Q: The target is the flagellar secretion chaperone FliS from Paenibacillaceae: MIYSPYQKYQQAQAQTASKSKLLIMLYDGAIRFVKAGIEGIEERNYEKANNNLCKAQAIIHELISSLNFDYPISKELLTMYEYMLHCLIESNIRKNKEKAEEALEYIVDLRETWMQVTKMPGAVGEA

The starting nanobody, numbered sequentially along its chain, is: EVQLVESGGGVVQPGGSLRLSCVASRITVSSVTMAWYRQTPGNQRDWLATIFRPGFTLYADSVKGRFTVSRDNAKNTVYLQMNSLRPEDTALYYCRDNSRGYWGQGTLVTVSS

The predicted pose of the binder on its target:
Amino acid sequence: MIYSPYQKYQQAQAQTASKSKLLIMLYDGAIRFVKAGIEGIEERNYEKANNNLCKAQAIIHELISSLNFDYPISKELLTMYEYMLHCLIESNIRKNKEKAEEALEYIVDLRETWMQVTKMPGAVGEA
Amino acid sequence: EVQLVESGGGVVQPGGSLRLSCVASRITVSSVTMAWYRQTPGNQRDWLATIFRPGFTLYADSVKGRFTVSRDNAKNTVYLQMNSLRPEDTALYYCRDNSRGYWGQGTLVTVSS
Repeated sequence: MIYSPYQKYQQAQAQTASKSKLLIMLYDGAIRFVKAGIEGIEERNYEKANNNLCKAQAIIHELISSLNFDYPISKELLTMYEYMLHCLIESNIRKNKEKAEEALEYIVDLRETWMQVTKMPGAVGEA
Repeated sequence: EVQLVESGGGVVQPGGSLRLSCVASRITVSSVTMAWYRQTPGNQRDWLATIFRPGFTLYADSVKGRFTVSRDNAKNTVYLQMNSLRPEDTALYYCRDNSRGYWGQGTLVTVSS
């Protein structure tokens, strides 16, 4: 797991923001890194692709560590997060943007799900 | 523009079953992520279930084991099979194209003892 300026940014926001906003910010960060990784693949800039896809993976690991397993949904979210990691790793190894695009779809759709609900008990970090 | 039309709502006794349908136009349901939500008057909207493009499903804990989301690509329709219904399941049920943000108009389910 990579602790980074994103973690410091997250900490500062936590002083004034709800847990659901912090979760959305993690999704937004992952989305930006996956998109930049895809751009790297398209440009054949494999340093850019590797750096950004690894940062996206670090955020997915942070999402996993934030799961509260008192809620059954967290077990299914873990399965989904692990599949997304597989996709990002496969994309980076093969320089295959289609796998990164698949992971991106899951991240975007999960973000949209959480934006449309008022309660996210399994998706937010534990107290 | 995308249209989603829910149907299959009605009045049912506790322990009963209903199957909701969401017929889509201007999209292919197998090419987008589709979701079901519900809302009671004066209360917050609750997410229930999502079916992702490759067929992954995810359920809210409150309905896991009782509700099943599925789709029929030939009819361009997403279903919500609701079993073991309880009075607290009474709500207006919506389907949503989660990928593009379009909502249906809703279908009312009433579970009364």

A: Every structure and binding change here is a computational prediction, not an observation.

Q: The first round swaps F52P into the nanobody. Is predicted binding up, down or flat?

A: Down, by a lot. The binder's Phe52, in CDR2, rests against the target's Met80, Tyr106 and Leu110. Proline lacks that aromatic surface and constrains the backbone, either of which could explain why the variant has no reliable pose.

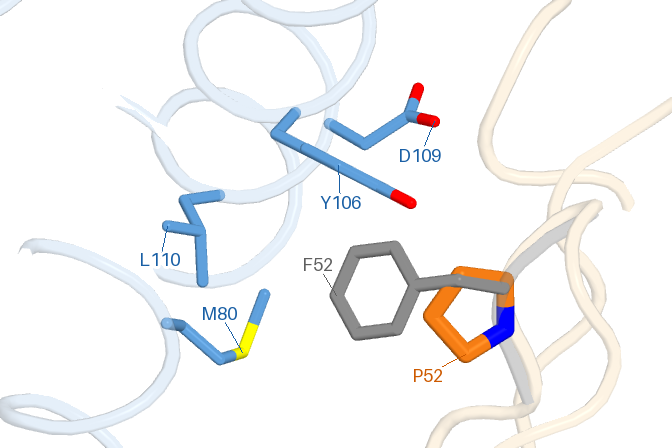
F52P laid onto the earlier pose, with the old side chain gray, the new one orange, and target residues Met80, Tyr106, Asp109 and Leu110 blue. Dashes in these pictures mark polar contacts in a single prediction; some don't hold up in repeat predictions, and the text doesn't count them.

Q: Could N98F boost predicted binding?

A: No, it is predicted to reduce binding sharply. The binder's Asn98, in CDR3, only grazes the target's Asp109, Glu112 and Thr113. The variant cannot be placed with confidence, perhaps because a bulky, nonpolar ring suits that acidic patch poorly.

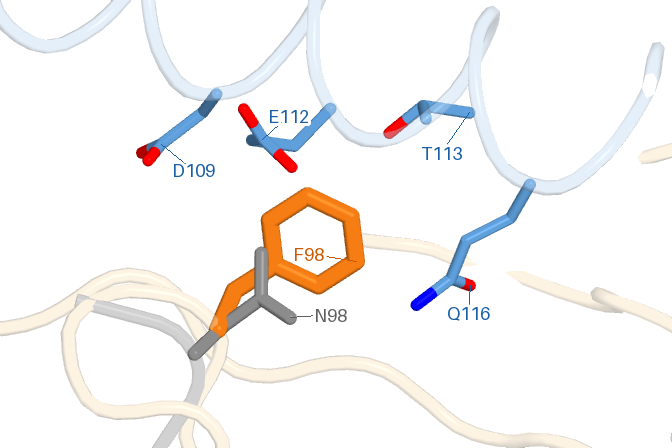
N98F with target residues Asp109, Glu112, Thr113 and Gln116.

Q: Is R53K expected to bind less or more tightly than the incumbent?

A: Much more tightly in the prediction, so it becomes the incumbent. At this CDR2 position, lysine keeps arginine's salt bridge to the target's Glu105. Elsewhere, the binder's Tyr37 and Trp47 gain packing on the target's Val117 and Trp114, respectively, and its Arg45 forms a backbone hydrogen bond with the target's Thr118. The slimmer side chain may let the framework settle closer, though the local contact alone does not explain the gain.

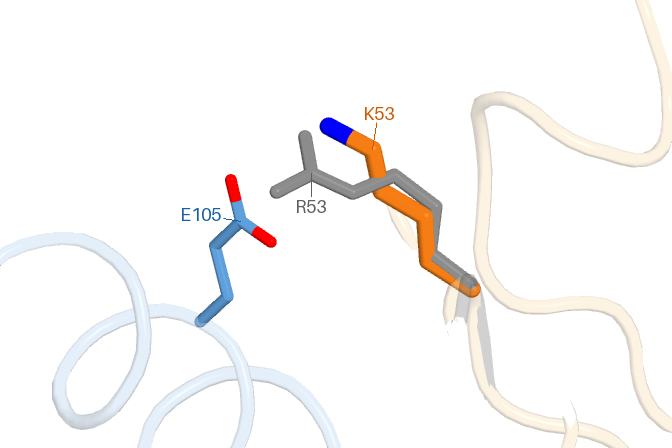
R53K with the target's Glu105.

Q: Up, down or flat: predicted binding after K53N+P54V+F56Y?

A: Far down. In the binder's CDR2, Lys53 pairs with the target's Glu105, while Pro54 and Phe56 lean on the target's Tyr106. The variant has no dependable pose. Asparagine gives up the charge and valine may loosen the loop, but no single swap can be blamed.

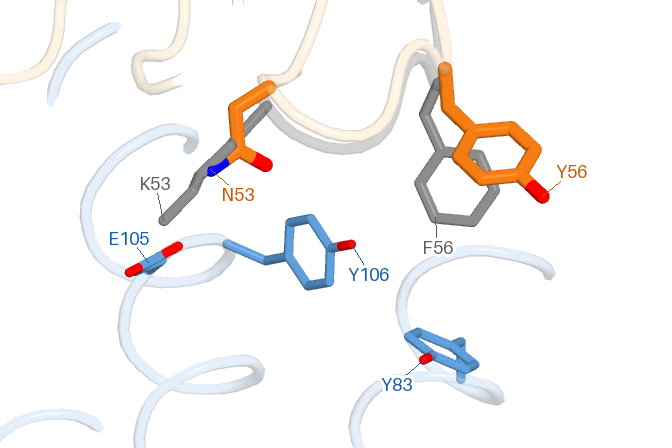
F56Y and K53N laid onto the earlier pose, with target residues Tyr83, Glu105 and Tyr106.

Q: Which way does F52H+K53R+S99K move predicted binding?

A: Steeply down, leaving no trustworthy pose. Histidine puts a smaller, more polar ring where the binder's Phe52 meets the target's Met80, Tyr106 and Asp109. Arginine undoes the earlier favorable swap, and lysine replaces CDR3's Ser99, which just brushes the target's Asp109. Their effects cannot be separated.

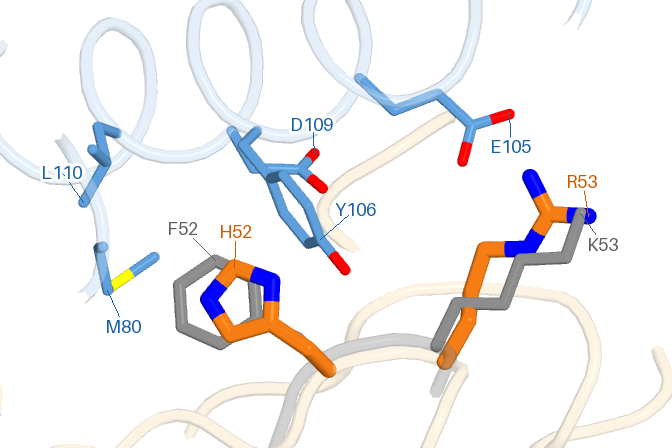
F52H and K53R laid onto the earlier pose, with target residues Met80, Glu105, Tyr106, Asp109 and Leu110.

Q: Could T50S strengthen modelled binding?

A: No, it is expected to weaken it. Threonine and serine at this CDR2 position both make only slight contact with the target's Thr113. The binder picks up contacts with the target's Glu76, Leu77 and Glu112, but loses the framework contacts that arrived with R53K. Removing the methyl group may subtly shift how it sits.

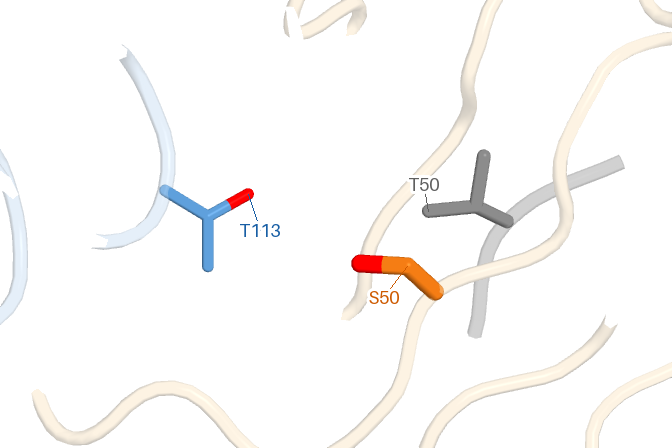
T50S with the target's Thr113.

Q: Is T33N+F52Q+N98H expected to bind less or more tightly than the incumbent?

A: Much less tightly, according to the prediction. The binder's Thr33, in CDR1, hydrogen-bonds to the target's Asp109, its Asn98 bonds to that residue's backbone, and its Phe52 packs against it. All these partners change together, and no convincing pose emerges. Disturbing this cluster is a plausible cause, as is losing the aromatic ring.

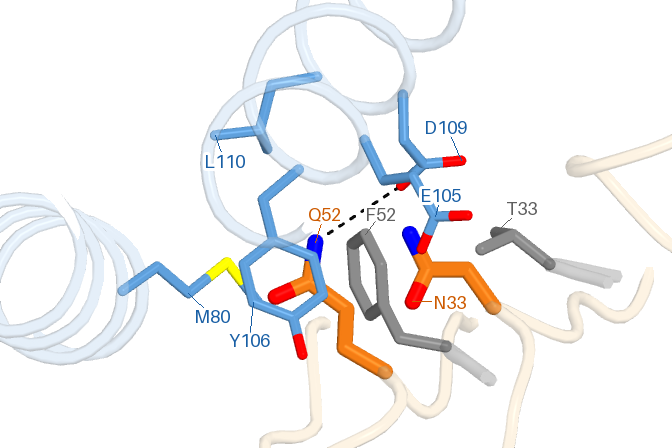
F52Q and T33N with target residues Met80, Glu105, Tyr106, Asp109 and Leu110.

Q: Up, down or flat: computed binding after T50N+F56A+Y59I?

A: Up, and all three CDR2 swaps carry forward. The binder's Asn50 hydrogen-bonds to the target's Thr113, which threonine scarcely reached. Its Ala56 gives up most of the contact with the target's Tyr106, and its Ile59, like the tyrosine before it, stays peripheral. The framework gains contacts with the target's Lys119 while losing hydrogen bonds to the target's Gln116 and Thr118. The longer reach of asparagine's amide may help, but the credit belongs to the set.

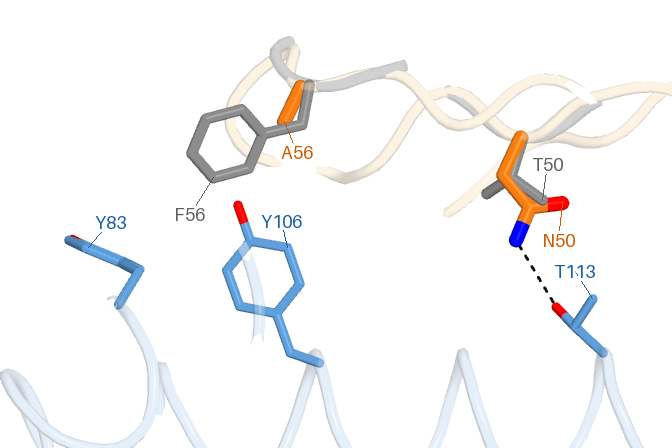
F56A and T50N with target residues Tyr83, Tyr106 and Thr113.

Q: What does L58I do to predicted binding?

A: It lowers it greatly. The binder's Leu58, in CDR2, nestles among the target's Ile73, Glu76, Leu77 and Met80. Isoleucine keeps only the packing on Glu76, and the binder's Phe52 loses its hold on the target's Tyr106 and Asp109. The two side chains are the same size, so branching nearer the backbone probably spoils the fit.

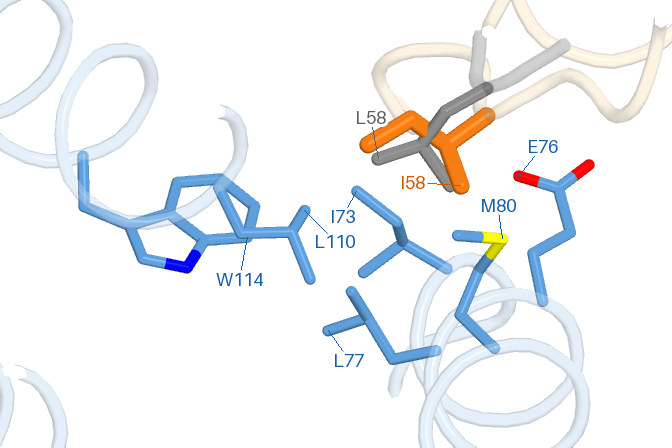
L58I with target residues Ile73, Glu76, Leu77, Met80, Leu110 and Trp114.

Q: Could L58K improve computed binding?

A: No, a large drop is predicted, with no reliable pose. Lysine might in principle pair with the target's Glu76, but leucine's other neighbors on the target, Ile73, Leu77 and Met80, are hydrophobic and would probably accommodate a charge badly.

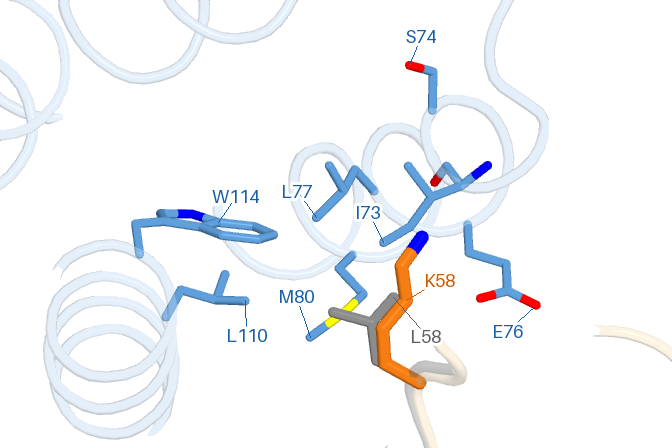
L58K laid onto the earlier pose, with target residues Ile73, Glu76, Leu77 and Met80 among those drawn.

Q: Is G101L predicted to bind less or more tightly than the incumbent?

A: About equally, so the incumbent stays. The binder's Gly101, in CDR3, skims the target's Val124 and Gly125. Leucine packs on the target's Glu112 instead, but the binder loses hydrogen bonds to the target's Lys119 and Val124. The gain and losses may cancel.

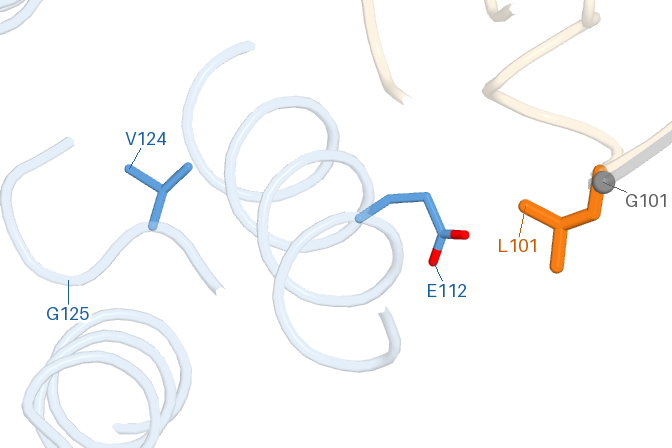
G101L with target residues Glu112, Val124 and Gly125.

Q: Up, down or flat: modelled binding after F52T+I59V+G101D?

A: Far down, and the pose is uncertain. The binder's Ile59 and Gly101 make only glancing contacts, whereas its Phe52 spans the target's Met80, Tyr106, Asp109 and Leu110. Threonine is probably too small to cover that surface, though the aspartate could also be repelled by the target's Glu112.

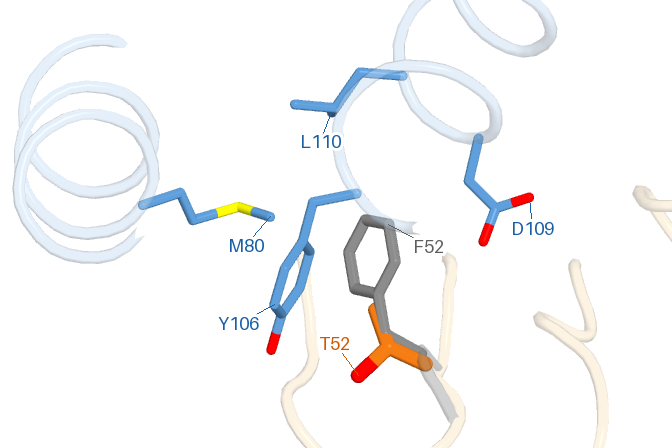
F52T laid onto the earlier pose, with target residues Met80, Tyr106, Asp109 and Leu110.

Q: How does K53R+P54L+S99Q affect predicted binding?

A: It falls steeply, with no credible pose. The binder's partner for the target's Glu105 reverts to arginine, its Pro54 against the target's Tyr106 becomes a more flexible leucine, and its lightly engaged Ser99 grows longer. The reversal may contribute, but this round cannot apportion the loss.

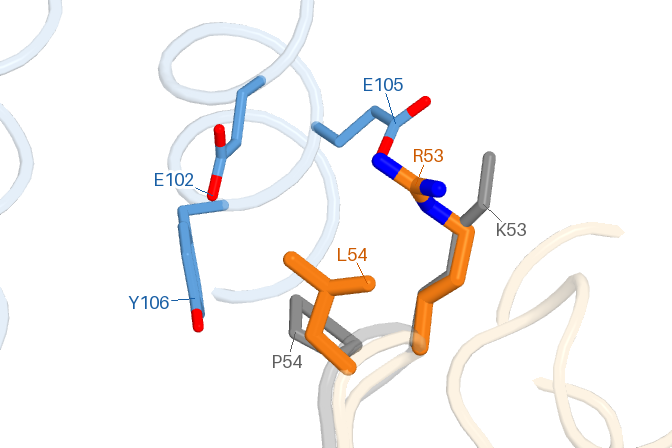
P54L and K53R laid onto the earlier pose, with target residues Glu102, Glu105 and Tyr106.

Q: Could L58A boost predicted binding?

A: No, it is expected to cut binding heavily. The variant cannot be placed reliably, and a methyl group presumably leaves a gap where leucine meets the target's Ile73, Glu76, Leu77 and Met80. Taken with isoleucine and lysine, this suggests that size, shape and hydrophobicity all matter here.

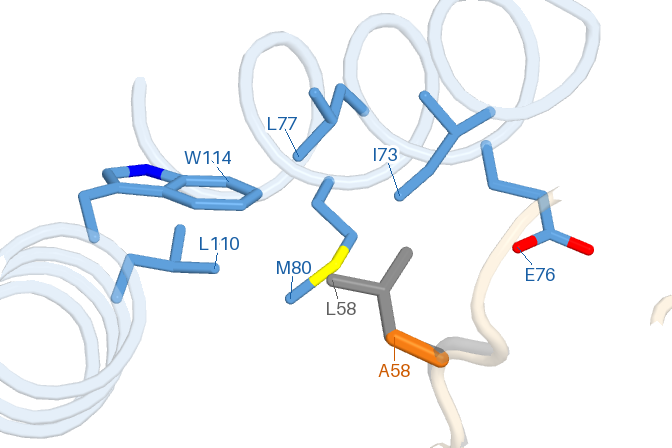
L58A laid onto the earlier pose, with target residues Ile73, Glu76, Leu77 and Met80 among those drawn.

Q: Is F52Y expected to bind less or more tightly than the incumbent?

A: Much less tightly, as modelled. Tyrosine keeps the packing on the target's Met80, Tyr106 and Asp109 and adds a hydrogen bond to Asp109, as does the binder's Asn50. However, the ring loses the target's Leu110, the binder's Thr33 loses its own bond to Asp109, and the framework lets go of the target's Lys119. The hydroxyl seems to rearrange a good fit, so a new hydrogen bond need not be a net gain.

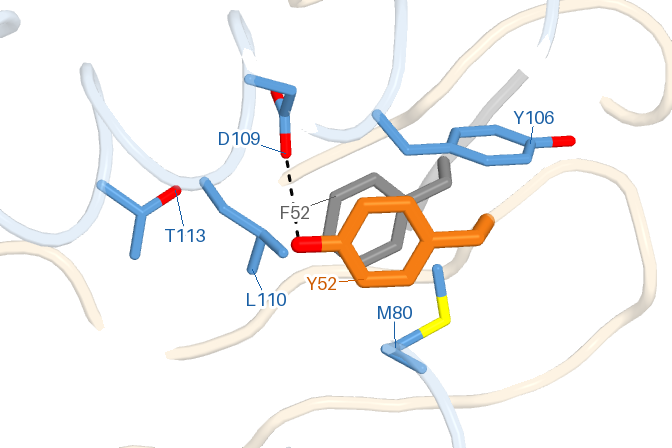
F52Y with target residues Met80, Tyr106, Asp109, Leu110 and Thr113.

Q: Up, down or flat: predicted binding after R96Y?

A: Up, and the swap is kept. The binder's Arg96, in CDR3, packs on the target's Glu112 and Gln116, forms a salt bridge with Glu112 and hydrogen-bonds to the backbone of the target's Val124. Tyrosine gives up the salt bridge and the backbone bond, but both packs on and hydrogen-bonds to Glu112 and Gln116. A rigid ring with a polar tip may suit this spot better than a flexible, charged chain.

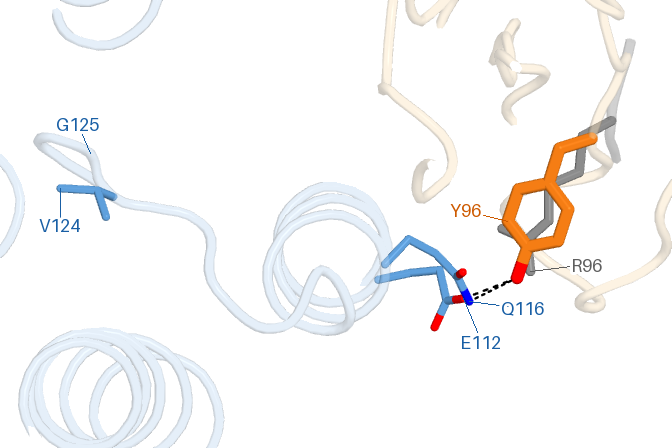
R96Y with target residues Glu112, Gln116, Val124 and Gly125.

Q: Which design is best overall?

A: The one carrying T50N+R53K+F56A+Y59I+R96Y. It is predicted to bind far better than the start, with a confidently modelled interface. Its sequence is: EVQLVESGGGVVQPGGSLRLSCVASRITVSSVTMAWYRQTPGNQRDWLANIFKPGATLIADSVKGRFTVSRDNAKNTVYLQMNSLRPEDTALYYCYDNSRGYWGQGTLVTVSS

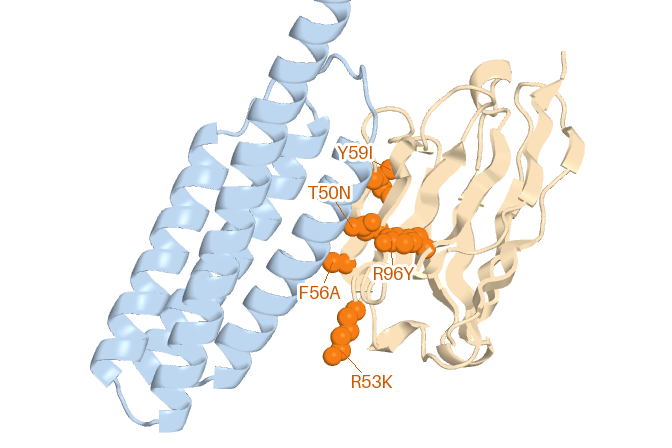
The whole final complex, with the target pale blue, the binder pale orange, and side chains that differ from the start as orange spheres.

Q: What does this target want from a binder?

A: The predictions favor a closely fitted hydrophobic center on the target's helices: the binder's Phe52 against Met80, Tyr106 and Leu110, and its Leu58 against Ile73, Leu77 and Met80. The binder's Pro54 supports this by resting on the target's Tyr106. Its framework residues Tyr37, Trp47 and Asp61, never varied here, extend the interface across the target's Pro72, Ile73, Thr113, Gln116 and Val117.

Around that center, the predictions favor well-matched polar partners. On the binder, that means lysine rather than arginine at 53 for the target's Glu105, Thr33 and Asn98 for its Asp109, and tyrosine at 96 for its Glu112 and Gln116. Asparagine at 50 reaches the target's Thr113, though its benefit is seen only alongside other swaps. Binder positions 56 and 59 appear not to need aromatic rings, and 101 accepts leucine without gain.

The predictions argue against serine at 50, phenylalanine at 98 and, above all, replacing the binder's Phe52 or Leu58, where even tyrosine and isoleucine, their closest relatives, fare far worse.